Researcher: The target is a DUF3293 domain-containing protein from Gammaproteobacteria: MAYSHDTDTPLAHAFAATIYRITMNPAVDLYVDHPGPATIIEWCRRVADVPGGWIITADNPGASAHSAIDNRSRGAALDAELASAGIPGLATRHIDPAGRWPDEYGQLIATGDTAFVQALAARFGQAAIVSVAPDQCRLVWLD

The starting design is a minibinder of 64 residues: SNAEEVKELAEIFLELFDLYERVHDRKEERRRRGRDSDAFDRVLLRILELMMEIIAEIIRALQQ

Computed backbone of the complex, before any changes:
């Protein structure tokens, strides 16, 4: 379900609490409203010559629970779109520290094409994505 | 019902089969132009693994 841009909604609080664990060695955790981790920013510069990136998922469109098979199938479709566009990515695990929601999975991607990323996330029914930048990672609402 | 579950799983399977074909075609187009990447192979493997899991779930749903 699409939400307003009010910062005090339950959905906004859930996103703000989420741990975004990026598959690197060692793994790197990222948080909304915190600076983008240096290793992630350096990776984006190295692989795509961009100053930052995005976290995007295909899981649970409309913030509504879906089966694991459906989510993994949606994730494969997202990965296919990214491969076709030549956009490099690292797998991510999105963890609710309260334990009230199962993990979601997505990608940290390196691209400067903001319109492409926002349109892609909207096609997968996502209410928001995360922009990753050295100064701050920000929740970006798509409705 | 088991019949509805099998139908839903079969629909997802067919969607993945179509996706597999599209990714494979794109990989071949890129390969011919010297622009193939490991990303296509990873996606194709992911799709195949999912399709096999769905077959296993369908078999489980059909067993008494």
């Amino acid at each position: 379900m699409a939400y307003s841009h009010d910062t005090d909604t339950p959905l906004a609080h859930a996103f703000a609490a989420t741990i975004y664990r990026i598959t690197m060695n060692p793994a790197v955790d990222l948080y909304v409203d915190h600076p983008g981790p240096a290793t992630i920013i350096e990776w984006c510069r190295r692989v795509a010559d961009v100053p930052g990136g995005w976290i995007i998922t295909a899981d649970n469109p409309g913030a509504s629970a879906h089966s694991a098979i459906d989510n993994r199938s949606r994730g494969a479709a997202l990965d296919a779109e990214l491969a076709s566009a030549g956009i490099p990515g690292l797998a991510t695990r999105h963890i609710d520290p309260a334990g009230r929601w199962p993990d979601e999975y997505g990608q940290l991607i390196a691209t400067g094409d903001t319109a492409f990323v926002q349109a892609l996330a909207a096609r997968f029914g996502q209410a928001a994505i995360v922009s990753v930048a050295p100064d701050q990672c920000r929740l970006v609402w798509l409705d | 019902s088991n019949a509805e579950e099998v139908k839903e799983l079969a629909e997802i399977f067919l969607e993945l089969f179509d996706l597999y074909e599209r990714v494979h075609d794109r990989k071949e187009e890129r390969r011919r132009r010297g622009r193939d990447s490991d990303a296509f192979d990873r996606v194709l493997l992911r799709i195949l693994e999912l399709m096999m899991e769905i077959i296993a779930e369908i078999i489980r749903a059909l067993q008494q």

Where do they meet?

Modeller: Along a target helix, from Ile69 to Ser84. Its alanines 76, 77, 80 and 83 offer a low, nonpolar surface, with Arg72 and Asp79 supplying charges. Two binder helices lie against it, the first presenting Ile12, Leu16 and Leu19, the second a stripe from Ala39 to Ile54. Any residue numbered above 64 belongs to the target. All structures and outcomes here are computed, not measured, with each mutation's effect deduced from how a structure predictor rates the interface.

Researcher: What happens with Glu53 to Tyr, in the binder's second helix?

Modeller: Predicted affinity is much lower than for the starting design. Glu53 forms a salt bridge with target Arg72, whereas tyrosine rests against Ile69 instead. The ring's packing seems a poor substitute for a negative charge facing the arginine.

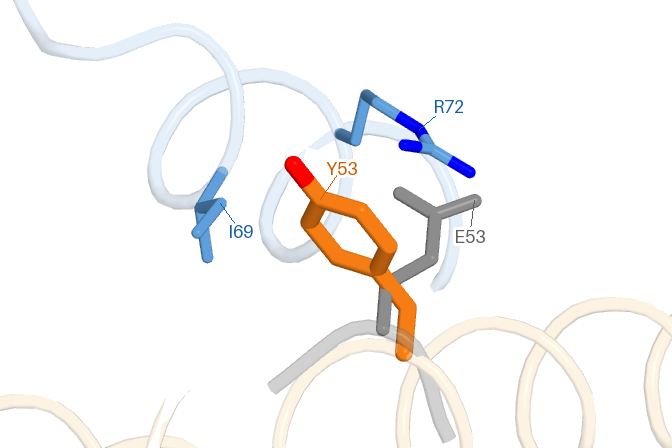
Glu53 to Tyr beside target Ile69 and Arg72, with the old side chain gray, the new one orange and target residues blue. Dashes in these pictures mark polar contacts in a single prediction; only those that persist from model to model count as bonds in the text.

Researcher: And Leu19 to Glu, Arg30 to Glu and Arg46 to Ala together?

Modeller: That design is predicted to bind far worse than the start. Leu19 sits on target Ala76 and Ala77, but glutamate only grazes Ala77 and Ala80. Position 30 loses its hydrogen bond to the Ser84 backbone, and Ala46 gives up the Asp79 salt bridge and the contacts with Gly75 and Ala76. Binder Ile12 also leaves Ile69. Any of these losses could contribute.

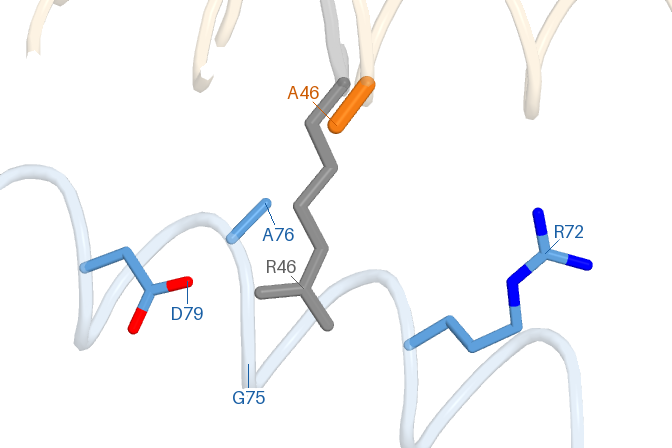
Arg46 to Ala, with target Arg72, Gly75, Ala76 and Asp79.

Researcher: What about Val43 to Leu alone?

Modeller: Its predicted affinity is lower than the starting design's. Valine lies against target Asp79 and Ala80, and leucine reaches Ala76 as well. However, binder Arg30 and Phe40 lose their contacts with Ser84, and Arg46 stops packing against Gly75. The longer side chain may prop its neighbours away from the target.

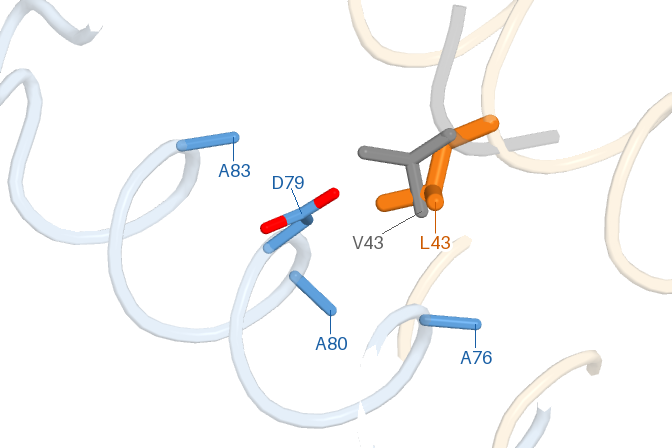
Val43 to Leu among target Ala76, Asp79, Ala80 and Ala83.

Researcher: How do Leu16 to Asn, Leu50 to Gln and Ile54 to Phe fare?

Modeller: Predicted binding is much worse than at the start. The original residues cover target Ser73, Arg72 and Ile69 respectively, while the mutant cannot be placed reliably, so its contacts are unknown. Two polar amides and a bulky ring plausibly disrupt this nonpolar patch of the binder.

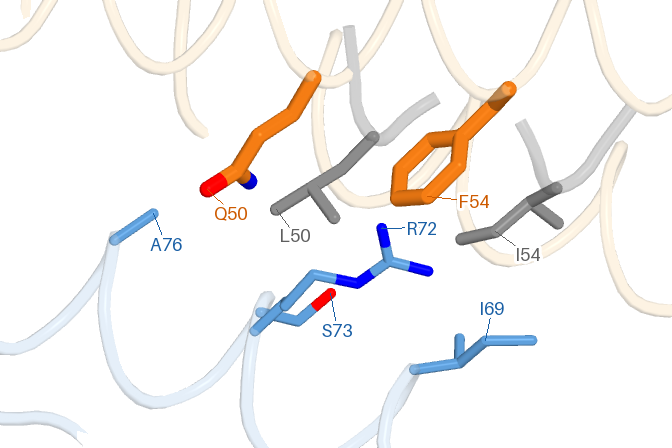
Leu50 to Gln and Ile54 to Phe near target Ile69, Arg72, Ser73 and Ala76.

Researcher: What of Leu50 to Pro with Glu57 to His?

Modeller: Predicted affinity falls far below the starting design's. Leu50's packing against target Arg72 and Glu57's slight contact with Ile69 both disappear, and the binder sits differently. Proline lacks the backbone hydrogen that a helix uses for hydrogen bonding, so it may distort the second helix, though its effect is not separated from the histidine's.

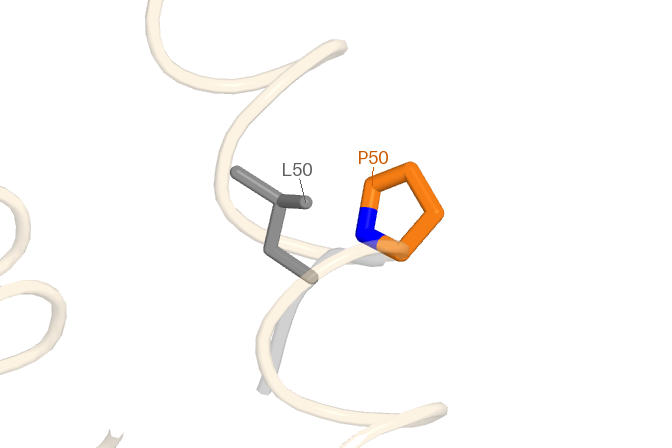
Leu50 to Pro, with the old binder laid onto the new pose and no target residue near enough to draw.

Researcher: Suppose the mutations are Leu16 to Ala, Leu19 to Phe and Phe40 to Arg.

Modeller: The design is predicted to bind much worse than the start. Originally Leu16 meets target Ser73, Leu19 meets Ala76 and Ala77, and Phe40 meets Ala83 and Ser84. No trustworthy arrangement emerges afterwards. Shrinking one residue, enlarging another and charging a third may spoil the fit along the helix.

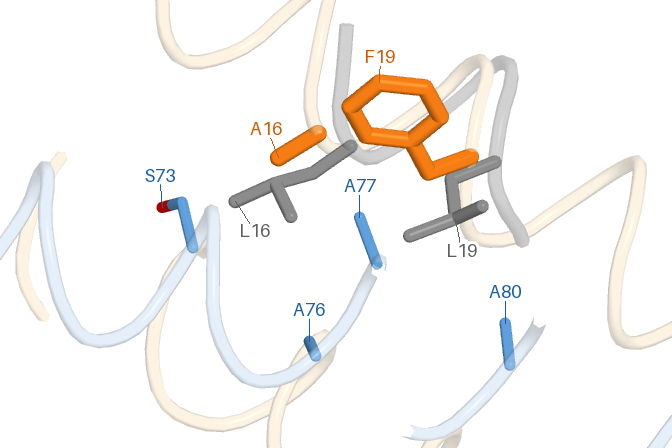
Leu19 to Phe and Leu16 to Ala, laid onto the earlier pose beside target Ser73, Ala76, Ala77 and Ala80.

Researcher: And Glu5 to Arg with Arg46 to Lys?

Modeller: Predicted affinity is higher, so this becomes the best design so far and both mutations carry forward. Lys46 keeps the salt bridge with target Asp79 and the packing against Ala76, while dropping arginine's contacts with Gly75. Position 5, in the first helix, has no stable target contact before or after. The contacts do not explain the gain, and neither mutation can be credited alone.

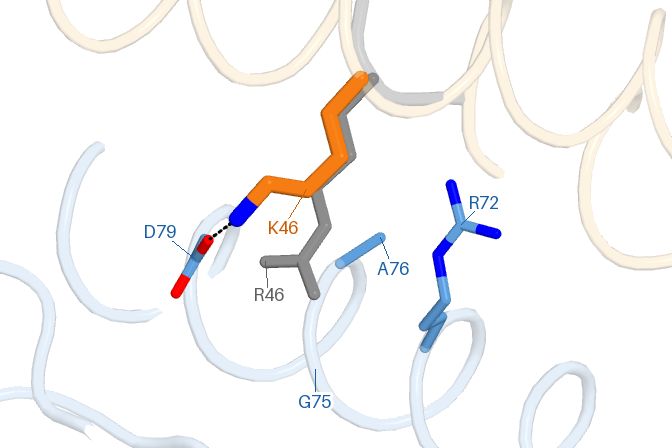
Arg46 to Lys, with target Arg72, Gly75, Ala76 and Asp79.

Researcher: From there, what do Leu16 to Phe, Arg30 to Ala and Glu53 to Asn do?

Modeller: They lower predicted affinity sharply. The old residues provide packing against target Ser73, a hydrogen bond to the Ser84 backbone and the Arg72 salt bridge. The mutant's position is uncertain, but alanine's side chain cannot donate that hydrogen bond, and asparagine has no charge to pair with arginine.

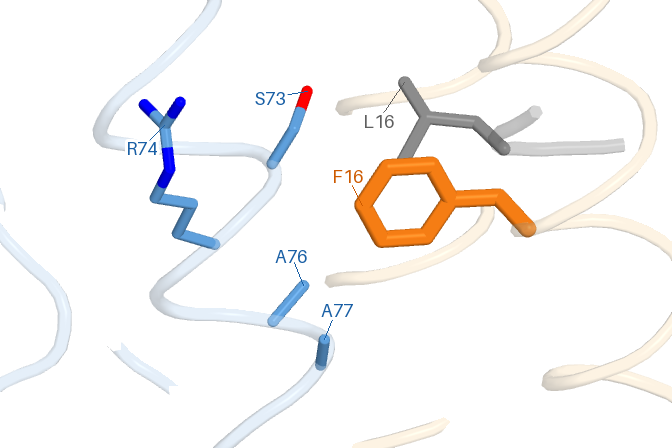
Leu16 to Phe near target Ser73, Arg74, Ala76 and Ala77.

Researcher: What does Leu50 to Gln do by itself?

Modeller: It is predicted to bind far worse than the best design so far. Leucine lies against target Arg72, and with glutamine the binder has no dependable placement. Arginine has a hydrocarbon stem beneath its charged tip, so a nonpolar neighbour can suit it. Burying an amide there probably costs hydrogen bonds to water without replacing them.

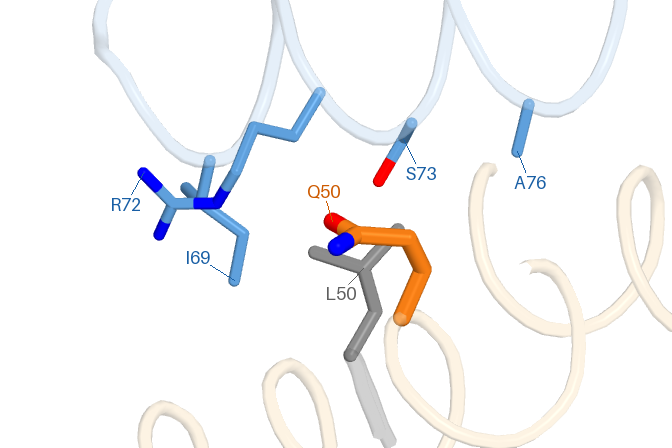
Leu50 to Gln beside target Ile69, Arg72, Ser73 and Ala76.

Researcher: How about Leu19 to Ala, Arg30 to Asn and Leu50 to Phe?

Modeller: Predicted affinity is much lower. Beforehand, Leu19 covers target Ala76 and Ala77, Arg30 bonds to Ser84, and Leu50 meets Arg72. The new complex is too uncertain to read. Alanine may leave a gap while phenylalanine crowds the target helix.

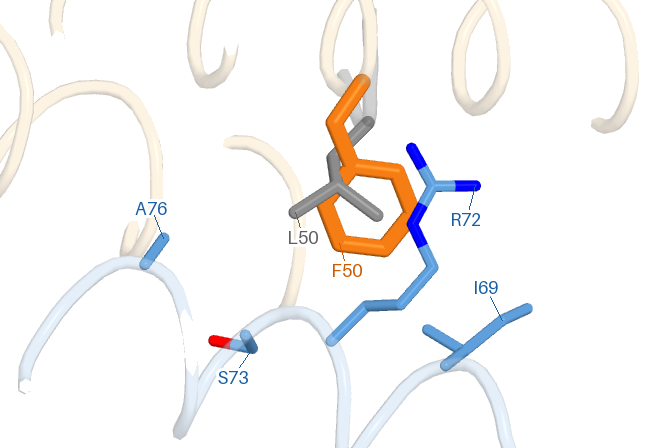
Leu50 to Phe, with target Ile69, Arg72, Ser73 and Ala76.

Researcher: And Phe40 to Gln, Ile47 to Leu and Glu53 to Arg, all in the second helix?

Modeller: This combination is predicted to bind much worse. It removes the ring lying on target Ala83 and Ser84, alters a residue that only brushes Ala76, and reverses the charge facing Arg72. Repulsion between the arginines is plausible, although there is no reliable bound structure to show it.

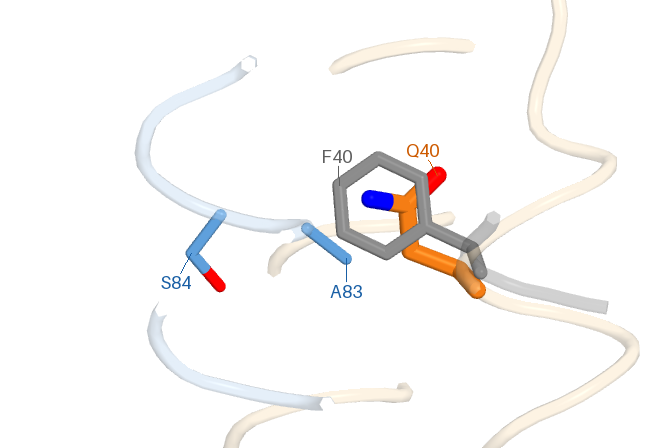
Phe40 to Gln beside target Ala83 and Ser84.

Researcher: What comes of Arg26 to Glu, Arg30 to Leu and Ala61 to Leu?

Modeller: The design is predicted to bind better and becomes the best design so far, with all three retained. Arg26 by now only skims target Ser84, whereas Glu26 packs against it and forms a hydrogen bond. Leu30 gives up arginine's bond to the Ser84 backbone, and position 61 has no lasting target contact either way. Glutamate is a good hydrogen bond acceptor for serine, which may help, but the leucines could also contribute through the binder's own structure.

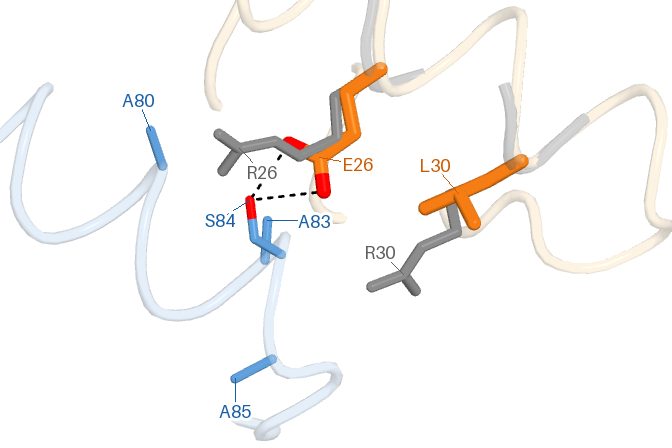
Arg26 to Glu and Arg30 to Leu near target Ala80, Ala83, Ser84 and Ala85.

Researcher: On that background, what about Ile12 to Met, Phe40 to Leu and Leu50 to Phe?

Modeller: Predicted affinity drops a long way. Ile12 contacts target Ile69, Phe40 contacts Ala83 and Ser84, and Leu50 now touches both Arg72 and Ser73. The mutant finds no convincing placement. All three replacements are nonpolar, which suggests that size and shape matter as well as hydrophobicity.

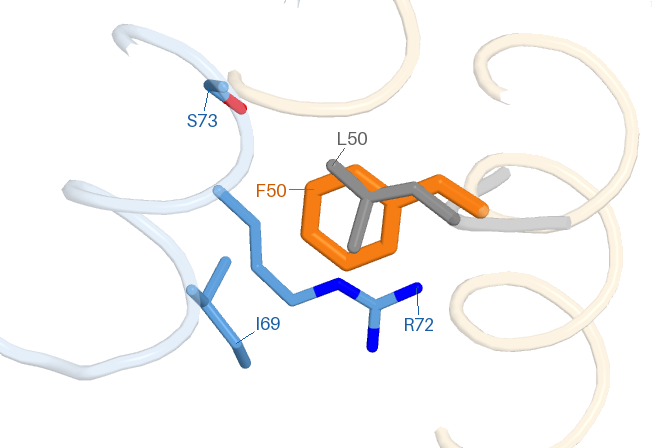
Leu50 to Phe beside target Ile69, Arg72 and Ser73.

Researcher: And Ile12 to Phe paired with Ile54 to Thr?

Modeller: That pair is predicted to bind far worse than the best design so far. Both isoleucines rest against target Ile69. Phe12 keeps that contact and adds Ser73, but the smaller, more polar Thr54 hardly reaches Ile69. Meanwhile binder Leu16 loses Ser73, and Leu19 and Lys46 lose Ala76. Changing the packing at one end appears to loosen the middle.

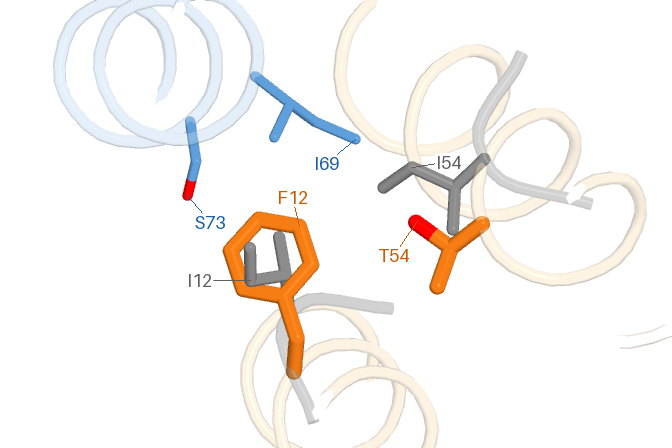
Ile12 to Phe and Ile54 to Thr, with target Ile69 and Ser73.

Researcher: What is the effect of Lys46 to Asn and Ile47 to Arg?

Modeller: A much lower predicted affinity. Lys46 lies on target Ala76 and pairs with Asp79, while Ile47 lightly touches Ala76. The new contacts cannot be assigned with confidence. Short, neutral asparagine cannot keep the salt bridge, and a positive charge one position along apparently does not compensate.

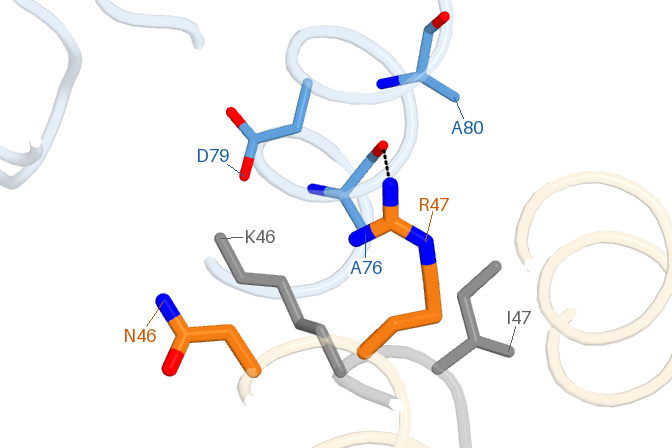
Lys46 to Asn and Ile47 to Arg near target Ala76, Asp79 and Ala80.

Researcher: How does a design with Ile12 to Val, Leu19 to Lys and Ile54 to Val compare?

Modeller: It is predicted to bind far worse. The valines shorten both residues that pack against target Ile69, and lysine puts a charge where leucine covers Ala76 and Ala77. Alanine methyl groups offer a charge no partner, so that may be costly, though the binder's placement is too doubtful to tell.

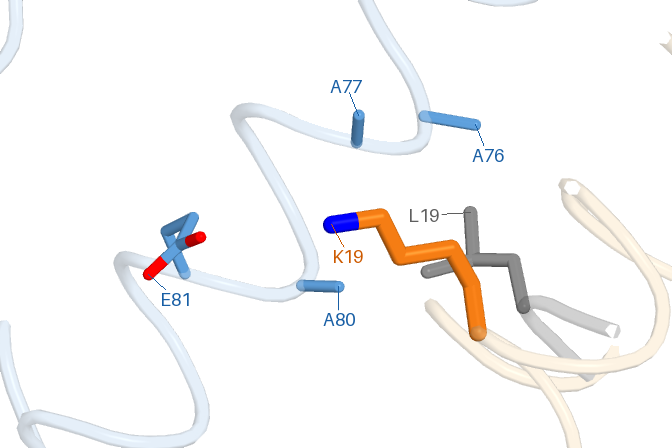
Leu19 to Lys, with target Ala76, Ala77, Ala80 and Glu81.

Researcher: What does Leu50 to Val do by itself?

Modeller: Predicted affinity is higher, making this the best design so far, and Val50 is kept. Valine touches target Arg72 and Ser73 just as leucine does. Elsewhere, binder Arg5 gains a hydrogen bond to Ser67 and a salt bridge with Asp70, and Glu57 settles against Ile69 as Ile12 leaves it. A smaller side chain that is still nonpolar may let this end of the binder seat more favorably.

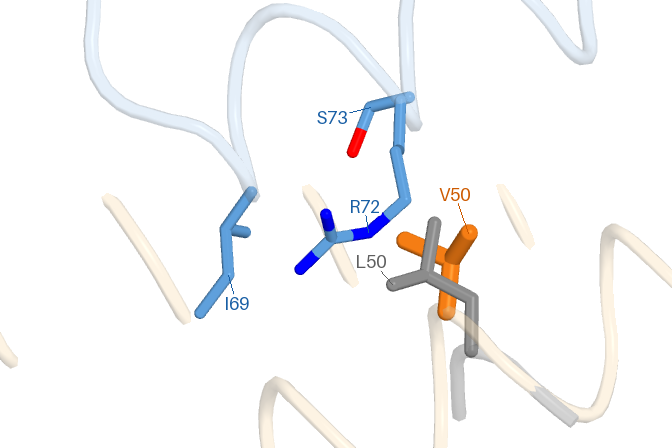
Leu50 to Val beside target Ile69, Arg72 and Ser73.

Researcher: And then Val43 to Lys, Lys46 to Leu and Glu53 to Tyr?

Modeller: Predicted binding is much worse. Val43's place against target Asp79 and Ala80 goes to a long, charged residue, and the binder's existing salt bridge partners for Asp79 and Arg72 are both removed. No clear binding arrangement remains. The result agrees with the earlier single mutations at 43 and 53, but does not divide the cost among the three.

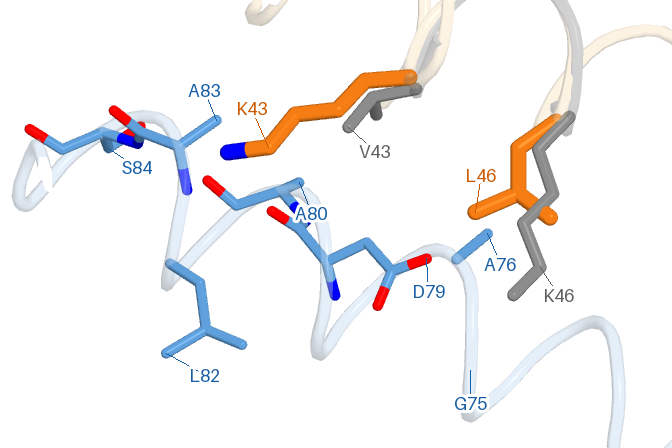
Lys46 to Leu and Val43 to Lys, laid onto the earlier pose near target Ala76, Asp79, Ala80 and Ala83.

Researcher: What about Asp38 to Ser, in the second helix?

Modeller: Predicted affinity is about unchanged, and the mutation is not kept. Neither residue makes a consistent target contact. Binder Glu26 loses its packing against Ser84, apparently at little cost.

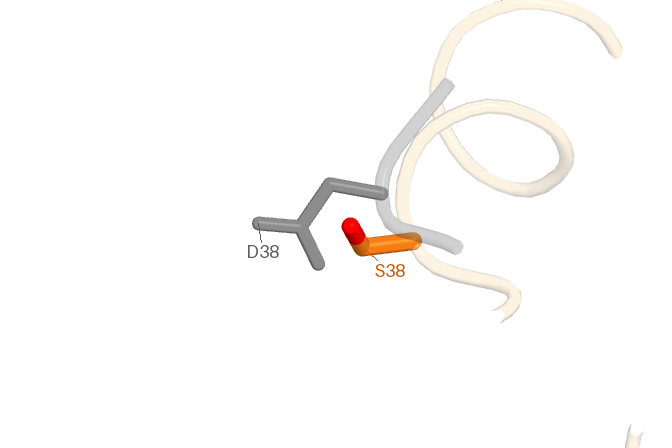
Asp38 to Ser, with no target residue close enough to draw.

Researcher: Which design is best overall?

Modeller: The one carrying Glu5 to Arg, Arg26 to Glu, Arg30 to Leu, Arg46 to Lys, Leu50 to Val and Ala61 to Leu. It is predicted to bind far better than the start, with a confidently modelled interface. Its sequence is: SNAERVKELAEIFLELFDLYERVHDEKEELRRRGRDSDAFDRVLLKILEVMMEIIAEIIRLLQQ

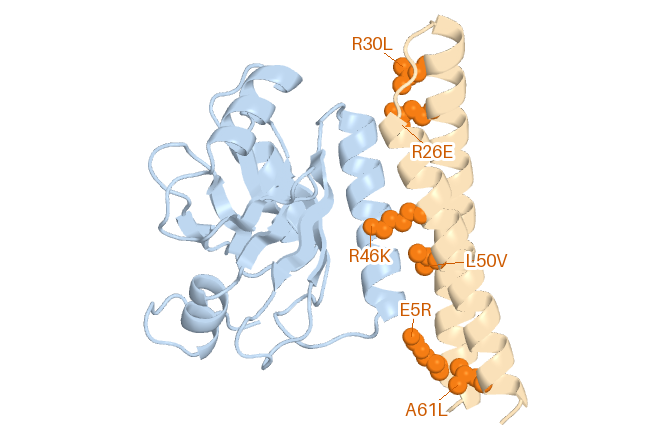
The whole final complex, with the target pale blue, the binder pale orange and side chains that differ from the start as orange spheres.

Researcher: So what does this target want from a binder?

Modeller: The predictions favor a closely fitted nonpolar stripe along the target helix: binder Leu16 on Ser73, Leu19 on Ala77 and Ala80, Ala39 and Phe40 on Ala83, Val43 on Asp79 and Ala80, Val50 on Arg72 and Ser73, and Ile54 on Ile69. Single mutations give the clearest evidence at 43 and 50, where compact valine is preferred to leucine.

Around that stripe they favor complementary charges, with Glu53 facing target Arg72 and a positive residue at 46 facing Asp79. At one end, Arg5 reaches Ser67 and Asp70 while Glu57 rests on Ile69. At the other, Glu26 hydrogen bonds to Ser84. The separate worth of these end contacts is untested.

The predictions argue against glutamine at 50 and tyrosine at 53. Less directly, since the evidence comes from combined mutations, they disfavor proline or phenylalanine at 50, charged residues at 19 or 40, and a neutral residue at 46. An extra contact from a larger side chain deserves caution too, because on this surface it can come with lost contacts elsewhere and lower predicted affinity.